# Redesigning a minibinder against a NUDIX hydrolase

The starting design was a 68-residue minibinder that met its target, a NUDIX hydrolase, mainly through β-strands and their connecting loops. All structures and outcomes described here were computed, and none was measured.

Target sequence: MSSKPRTLSSETRQIAALPWRHGSNGVEIMMITSRETRRWVIPKGNRMAGKTDAEAAVIEAYEEAGVQGDVMGAPIGWFRYGKRLKSGRVQATIASVYPLEVFIQLGAWPEDAQRERRWMSTEDAAAVVDEDELAELIRDFDPGRGTE

Starting binder sequence: MKIENYEVDEDEDGNILVFVYDGDVETALYNYKDKTLWAYDKKEELFVPVSEEERKAVLKAIEEYLAQ

A model of the two together, with the target as the first chain:
Amino acid sequence: MSSKPRTLSSETRQIAALPWRHGSNGVEIMMITSRETRRWVIPKGNRMAGKTDAEAAVIEAYEEAGVQGDVMGAPIGWFRYGKRLKSGRVQATIASVYPLEVFIQLGAWPEDAQRERRWMSTEDAAAVVDEDELAELIRDFDPGRGTE
Amino acid sequence: MKIENYEVDEDEDGNILVFVYDGDVETALYNYKDKTLWAYDKKEELFVPVSEEERKAVLKAIEEYLAQ
Repeated sequence: MSSKPRTLSSETRQIAALPWRHGSNGVEIMMITSRETRRWVIPKGNRMAGKTDAEAAVIEAYEEAGVQGDVMGAPIGWFRYGKRLKSGRVQATIASVYPLEVFIQLGAWPEDAQRERRWMSTEDAAAVVDEDELAELIRDFDPGRGTE
Repeated sequence: MKIENYEVDEDEDGNILVFVYDGDVETALYNYKDKTLWAYDKKEELFVPVSEEERKAVLKAIEEYLAQ
């Protein structure tokens, strides 16, 4: 671009759910595809007044991945990413990550026509996400650690 | 109130975003599913319901964008 764009908003905050279960070979993460670029991501969305961040994470996991369960009340970390808008602008975003132990997986869910979903090992999930910070959170995720 | 030096865009979910360069509202969001209007609160780092004062100007910007 030969000229600078109009002023963009400052970095925004989001929440994300890390939906997980005990698989036969260890912890598995429910990954979903993004709508347009079909990249592997975790459920995430905006922070809104009237809901705690943990509650918002539960909603996004249901709407985007069709899963329900017990959300952790505090995040395990955060990751930065660029949210692409229709114009091609990129909005800088920080998402706080809330693990959610899945007990219910629905066969039909709000975004099932727009998203694929897949259970992956933590290693496979970490290998497919674009964001290095998210990959590290997934790779290091250990739901048994809190028993110490 | 009036909104000047703004840009309108859409996110992947179809929500409409209004980025305001001059004014008290930095970013407004129209949620397409429930047709609610929000403003980004920089101090709390979350979306809050848009004030009555801001509502008319933000809706006008959105309506002009949609009419294009």

The binder sat across two main patches. On its first strand, Glu7, Asp9, Glu10 and Asp11 faced a basic target segment containing Lys83, Lys86 and Arg89, while the binder's Leu17 and Phe19 covered target Leu85. Its fifth strand ran alongside target residues Asn46 to Ala49, with binder Phe47 forming backbone hydrogen bonds to target Arg47 and Ala49. Binder Trp38 and Phe47 both rested against target Met48.

Each design was compared with the parent sequence, meaning the best design up to that point.

## Design 1: Y65L

Predicted binding after Y65L was sharply reduced. Binder Tyr65, in the helix, had only grazed target Lys86, yet with leucine the binder could not be placed reliably. So slight a contact did not explain the loss; the aromatic ring may have supported the binder's own fold. Tyrosine was retained.

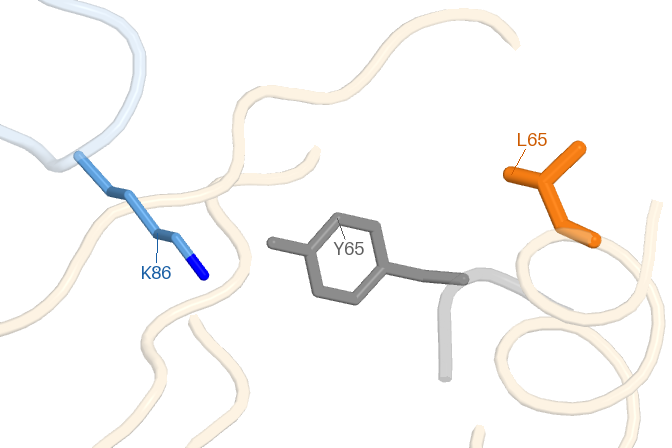
Y65L overlaid on the parent pose near target Lys86, with the old side chain gray, the new one orange and the target residue blue. Each close-up shows one of several predicted models, with close polar atoms joined by dashes; the discussion ignores those that don't recur across predictions.

## Design 2: N5S+E10T+E12R+L46F

N5S+E10T+E12R+L46F made predicted binding much weaker and was discarded. Binder Asn5 had lacked a stable contact, but Glu10 had engaged target Lys86, Glu12 target Arg35 and Glu36, and Leu46 target Arg47 and Ala49. No dependable complex emerged. Removing two acids and adding arginine near basic target residues was plausibly unfavorable, although no single change could be blamed.

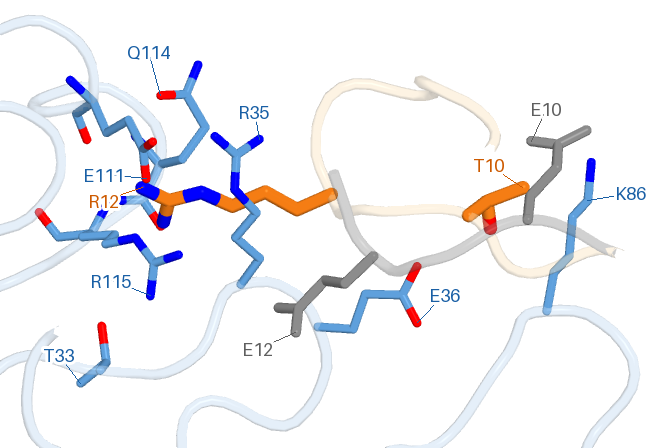
E12R and E10T overlaid on the parent pose, with target Arg35, Glu36 and Lys86.

## Design 3: E12Y+Y21A+K33R+Y40W

In the calculations, E12Y+Y21A+K33R+Y40W appeared to compromise binding severely. Besides replacing binder Glu12, it altered Lys33, a salt-bridge partner of target Glu63 and Glu111, and Tyr40, which had touched target Thr12 and hydrogen-bonded to the target Arg13 backbone. Binder Tyr21 had made no steady contact. The variant's placement was too uncertain to reveal a cause, and the parent sequence stood.

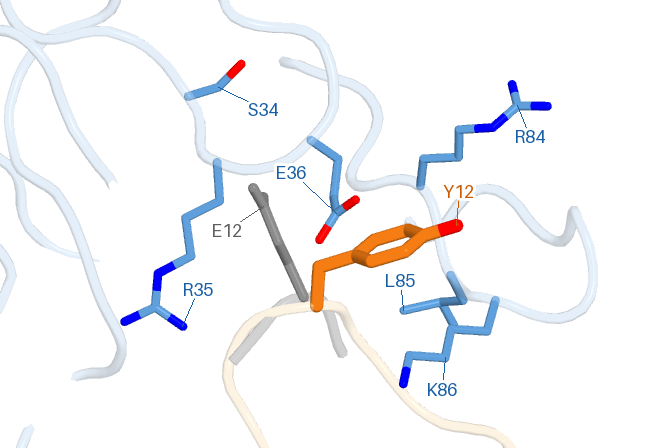
E12Y with target Arg35, Glu36, Arg84 and Lys86.

## Design 4: E10K

Introducing E10K lowered the binder's predicted affinity, so it was not kept. Lysine preserved the backbone hydrogen bond and packing with target Lys86 but lost the salt bridge, setting two positive side chains near each other. Binder Glu12 also lost its packing against target Arg35, and binder Asp13 its salt bridge to that residue.

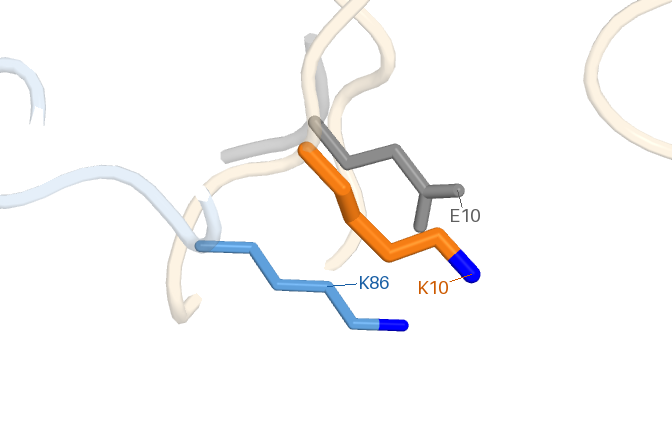
E10K beside target Lys86.

## Design 5: E26A

Relative to the parent sequence, E26A kept predicted affinity near baseline. Binder Glu26, on the third strand, had brushed target Ser9, whereas alanine made no lasting contact. That marginal interaction apparently contributed little, and the change was not adopted.

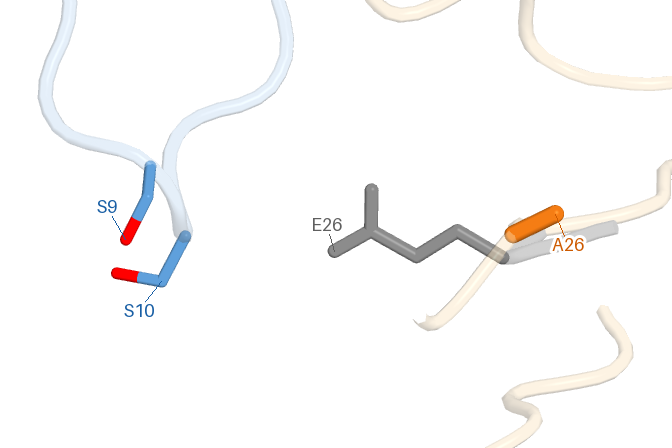
E26A near target Ser9 and Ser10.

## Design 6: E10N

Modelled binding after E10N was greatly reduced. Where binder Glu10 had paired with target Lys86, asparagine left no credible binding arrangement. Its shorter side chain and poorer preference for β-strands may have disturbed the backbone pairing. Glutamate stayed.

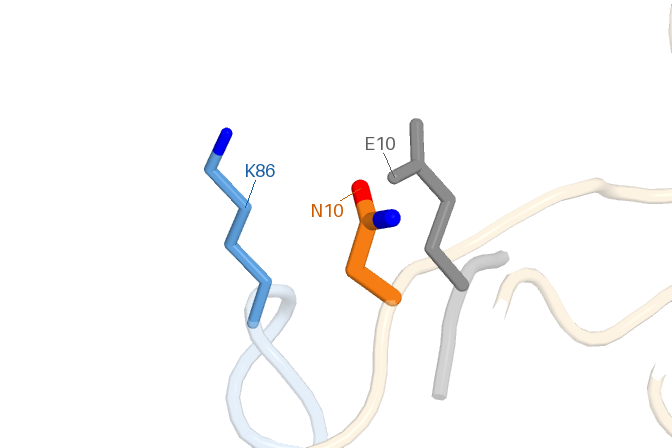
E10N with target Lys86.

## Design 7: V8N+E12L+F19L+K33M

V8N+E12L+F19L+K33M made computed binding far weaker and was dropped. Binder Val8 had no regular target partner, but Glu12 had hydrogen-bonded to the backbone of target Arg35 and Glu36, Phe19 had covered target Leu85, and Lys33 had paired with target acids. Leucine and methionine could not supply the polar side-chain interactions, a possible cause, though no reliable complex was available to confirm it.

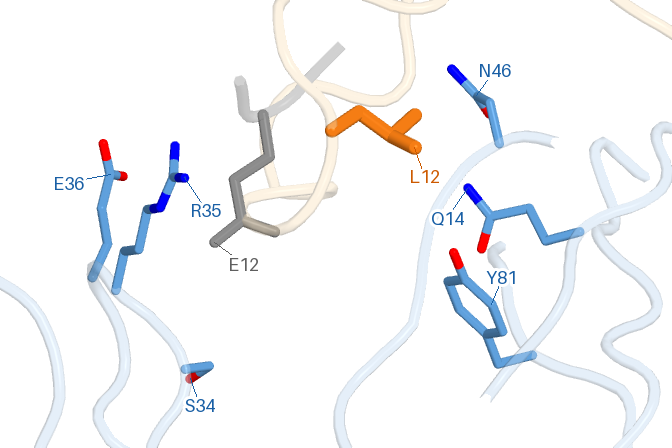
E12L with target Ser34, Arg35 and Glu36.

## Design 8: D9N+F19Y+E45R+P49I

As modelled, D9N+F19Y+E45R+P49I appeared to impair binding badly, leaving the binder's position unresolved. Binder Asp9 had hydrogen-bonded to target Lys86 and Ser87 and paired with target Arg89; asparagine removed its charge. E45R put a positive charge where the binder had met target Arg13. Either could have hurt, as could the changes facing target Leu85 and Ala49. None was kept.

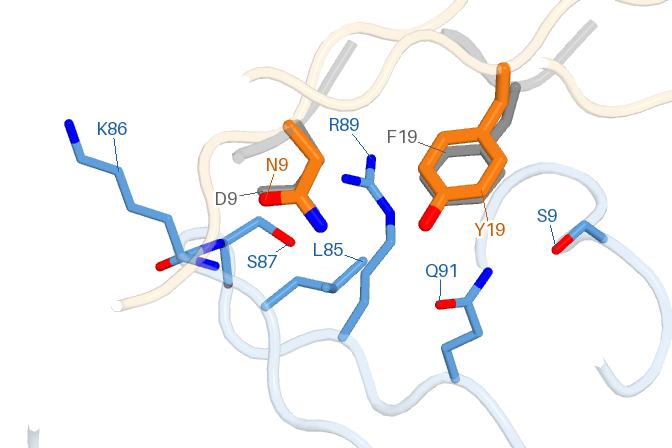
D9N and F19Y overlaid on the parent pose, with target Leu85, Lys86, Ser87 and Arg89.

## Design 9: D9E+I16F+Y21F+K43D

Introducing D9E+I16F+Y21F+K43D lowered expected affinity, and the set was discarded. Binder Glu9 still reached target Leu85, Ser87 and Arg89 but lost aspartate's hydrogen bonds to the backbone of target Lys86 and Ser87. Binder Phe21 gained packing against target Arg6, while the new Phe16 and Asp43 found no steady partners. The longer acid may have fitted the target loop poorly, but its effect was not isolated.

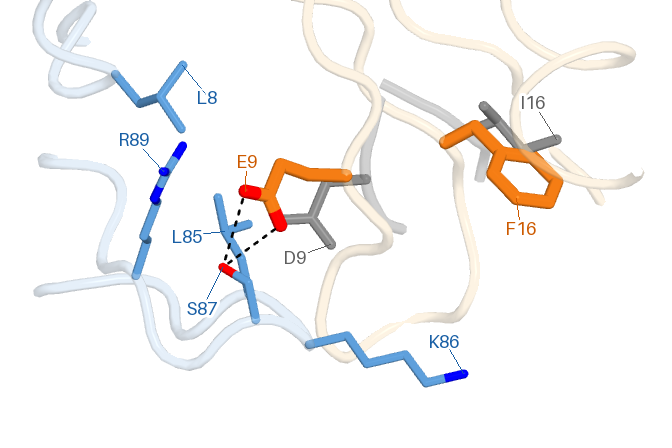
D9E and I16F with target Leu85, Lys86, Ser87 and Arg89.

## Design 10: E10Q

Against the parent sequence, E10Q held predicted affinity about level and was not adopted. Glutamine kept the backbone hydrogen bond and packing with target Lys86, so the lost salt bridge seemed dispensable. Together with the lysine and asparagine results, this suggested that the position preferred a side chain of glutamate's length without positive charge.

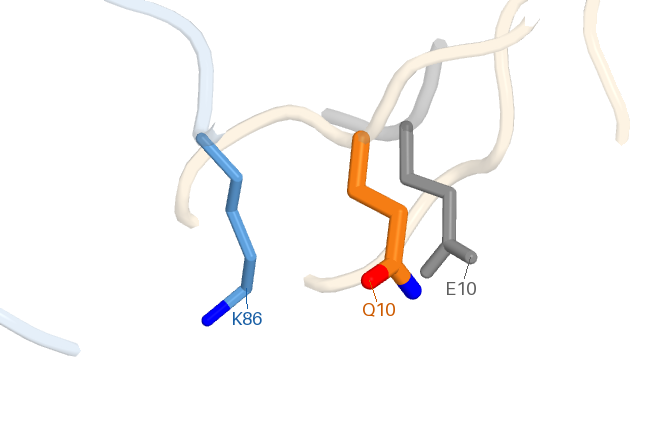
E10Q beside target Lys86.

## Design 11: N31F

Predicted binding after N31F was improved, and this design became the parent sequence. Binder Asn31, on the third strand, had no consistent contact, and phenylalanine only skimmed target Asn46. Elsewhere, binder Glu7 gained a salt bridge to target Arg6, and binder Glu12 gained hydrogen bonds with target Glu36 and Thr37, while salt bridges to target Lys83 and Arg35 disappeared. The ring may therefore have helped indirectly, by adjusting how the binder sat.

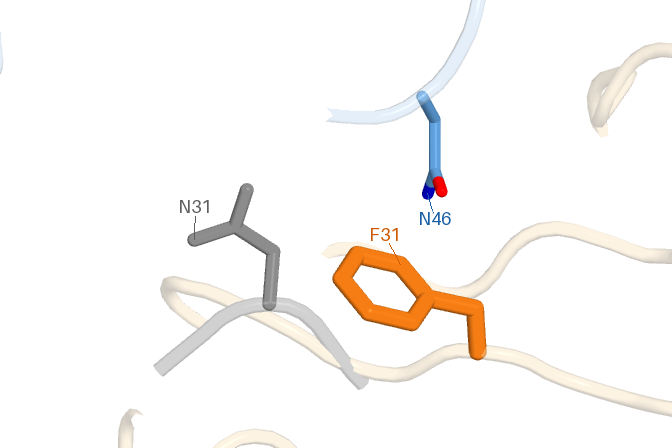
N31F near target Asn46, with the earlier binder overlaid on the new pose.

## Design 12: E45L

E45L made essentially no difference to predicted binding. On the binder's fifth strand, leucine gave up a salt bridge to target Arg13 but still lay against that residue and kept the backbone hydrogen bond to target Arg47. Negative charge seemed unnecessary here, and the parent sequence was unchanged.

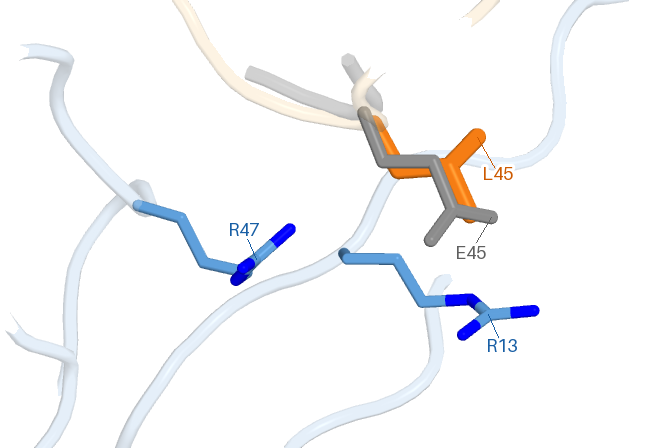
E45L with target Arg13 and Arg47.

## Design 13: D22E+L29Q+K42Y+E45L

In the calculations, D22E+L29Q+K42Y+E45L appeared to boost binding, and all four changes joined N31F in the parent sequence. Binder Leu29 had lightly touched target Thr12 and Gln91; glutamine's amide now hydrogen-bonded to the latter. Binder Glu22 had no stable partner, Tyr42 merely grazed target Ser10 as lysine had, and Leu45 behaved as in design 12.

Binder Trp38 also regained its packing against target Met48, and binder Phe47 its backbone pairing with target Arg47 and Ala49. The new glutamine bond offered a plausible explanation, but only E45L had been tested alone.

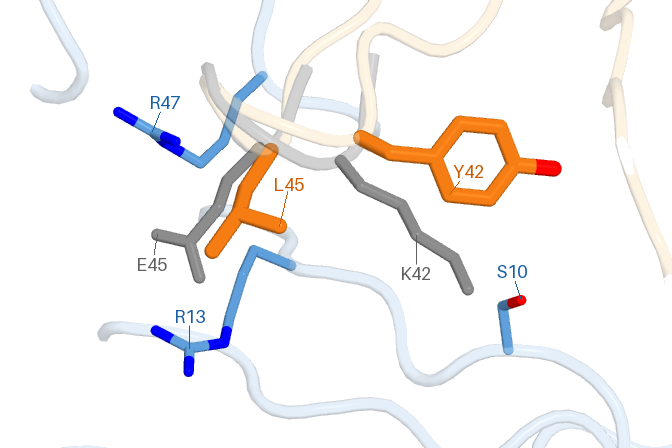
E45L and K42Y with target Ser10, Arg13 and Arg47.

## Design 14: D24Q

Introducing D24Q left computed affinity about the same. This binder loop position traded glancing contacts with target Ser3 and Pro5 for an equally light one with target Arg6, suggesting a peripheral role. Aspartate was retained.

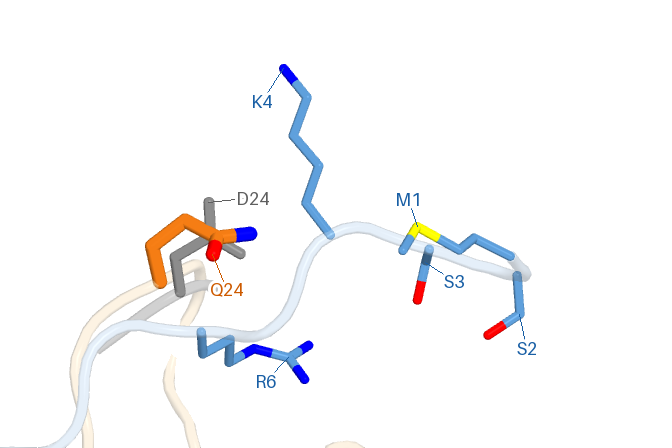
D24Q near target Ser3, Lys4 and Arg6.

## Design 15: E44T

Compared with the parent sequence, E44T kept expected affinity at about baseline and was not carried forward. Both residues hydrogen-bonded to target Arg47 through the binder's loop backbone, which probably explained the tolerance.

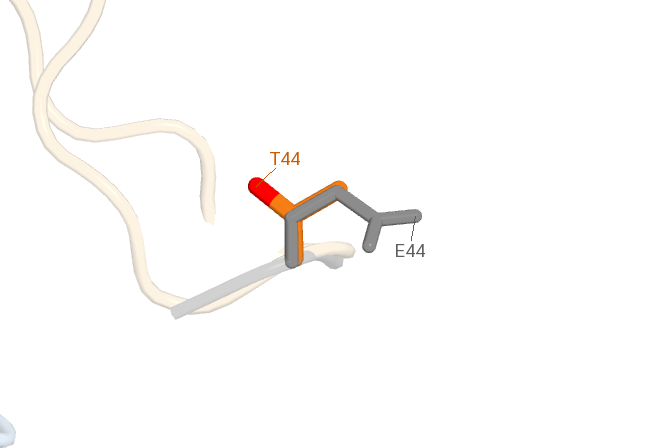
E44T, with no target residue close enough to be drawn.

## Design 16: E7P+E26L+Q29R+L45M

Predicted binding after E7P+E26L+Q29R+L45M was steeply reduced. In the parent sequence, binder Glu7 and Glu26 both now formed salt bridges with target Arg89, and proline and leucine removed them. Binder Arg29 bonded to the backbone of target Ser10 instead of to target Gln91, while binder Met45 still touched target Arg13 but lost the bond to target Arg47. Proline may also have distorted the first strand. These effects could not be separated, and the set was discarded.

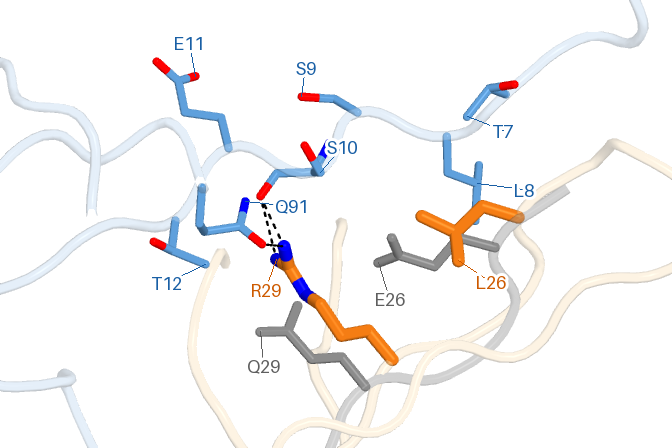
Q29R and E26L with target Thr7, Leu8, Ser10 and Gln91.

## Design 17: E44D

E44D made modelled binding scarcely different and was not adopted. The shorter acid preserved the binder's backbone hydrogen bond to target Arg47, again suggesting that this side chain mattered little.

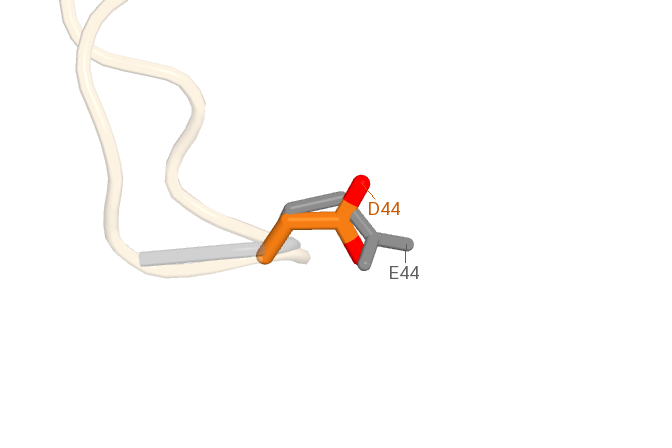
E44D, with no target residue within drawing distance.

## What the target wants from a binder

The best design was design 13, carrying D22E+L29Q+N31F+K42Y+E45L. It was predicted to bind far better than the starting design, with a confidently modelled interface.

Final binder sequence: MKIENYEVDEDEDGNILVFVYEGDVETAQYFYKDKTLWAYDYKELLFVPVSEEERKAVLKAIEEYLAQ

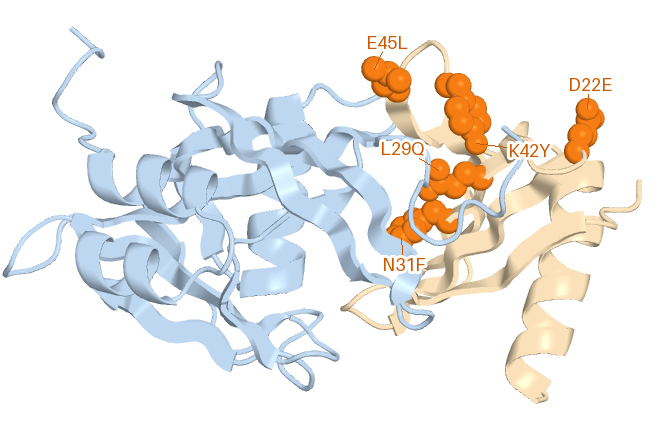
The final complex, with the target pale blue, the binder pale orange and side chains that differ from the start as orange spheres.

The predictions favored an acidic surface facing target Lys86 to Arg89: a short carboxylate at binder position 9, glutamate or glutamine at 10, and acids at 7 and 26, although the latter had been dispensable in the starting design. Binder Phe19 and Tyr21 bordered this patch. In the final model, binder Glu12 and Asp13 paired with target Arg39 and Arg115, respectively, and binder Lys33 with target Glu111.

At target Asn46 to Ala49, the predictions favored backbone pairing through binder Phe47, supported by nonpolar packing from binder Trp38, Leu46 and Val48. They also favored phenylalanine at binder position 31 and, as part of a combined change, a hydrogen-bonding glutamine at 29. Binder position 44 tolerated threonine or aspartate, and 45 tolerated leucine.

The changes to avoid, on these predictions, were lysine or asparagine at binder position 10 and leucine in place of binder Tyr65. Every combination that replaced binder Glu7, Asp9 or Glu12 also fared poorly, though none of those acids was changed alone.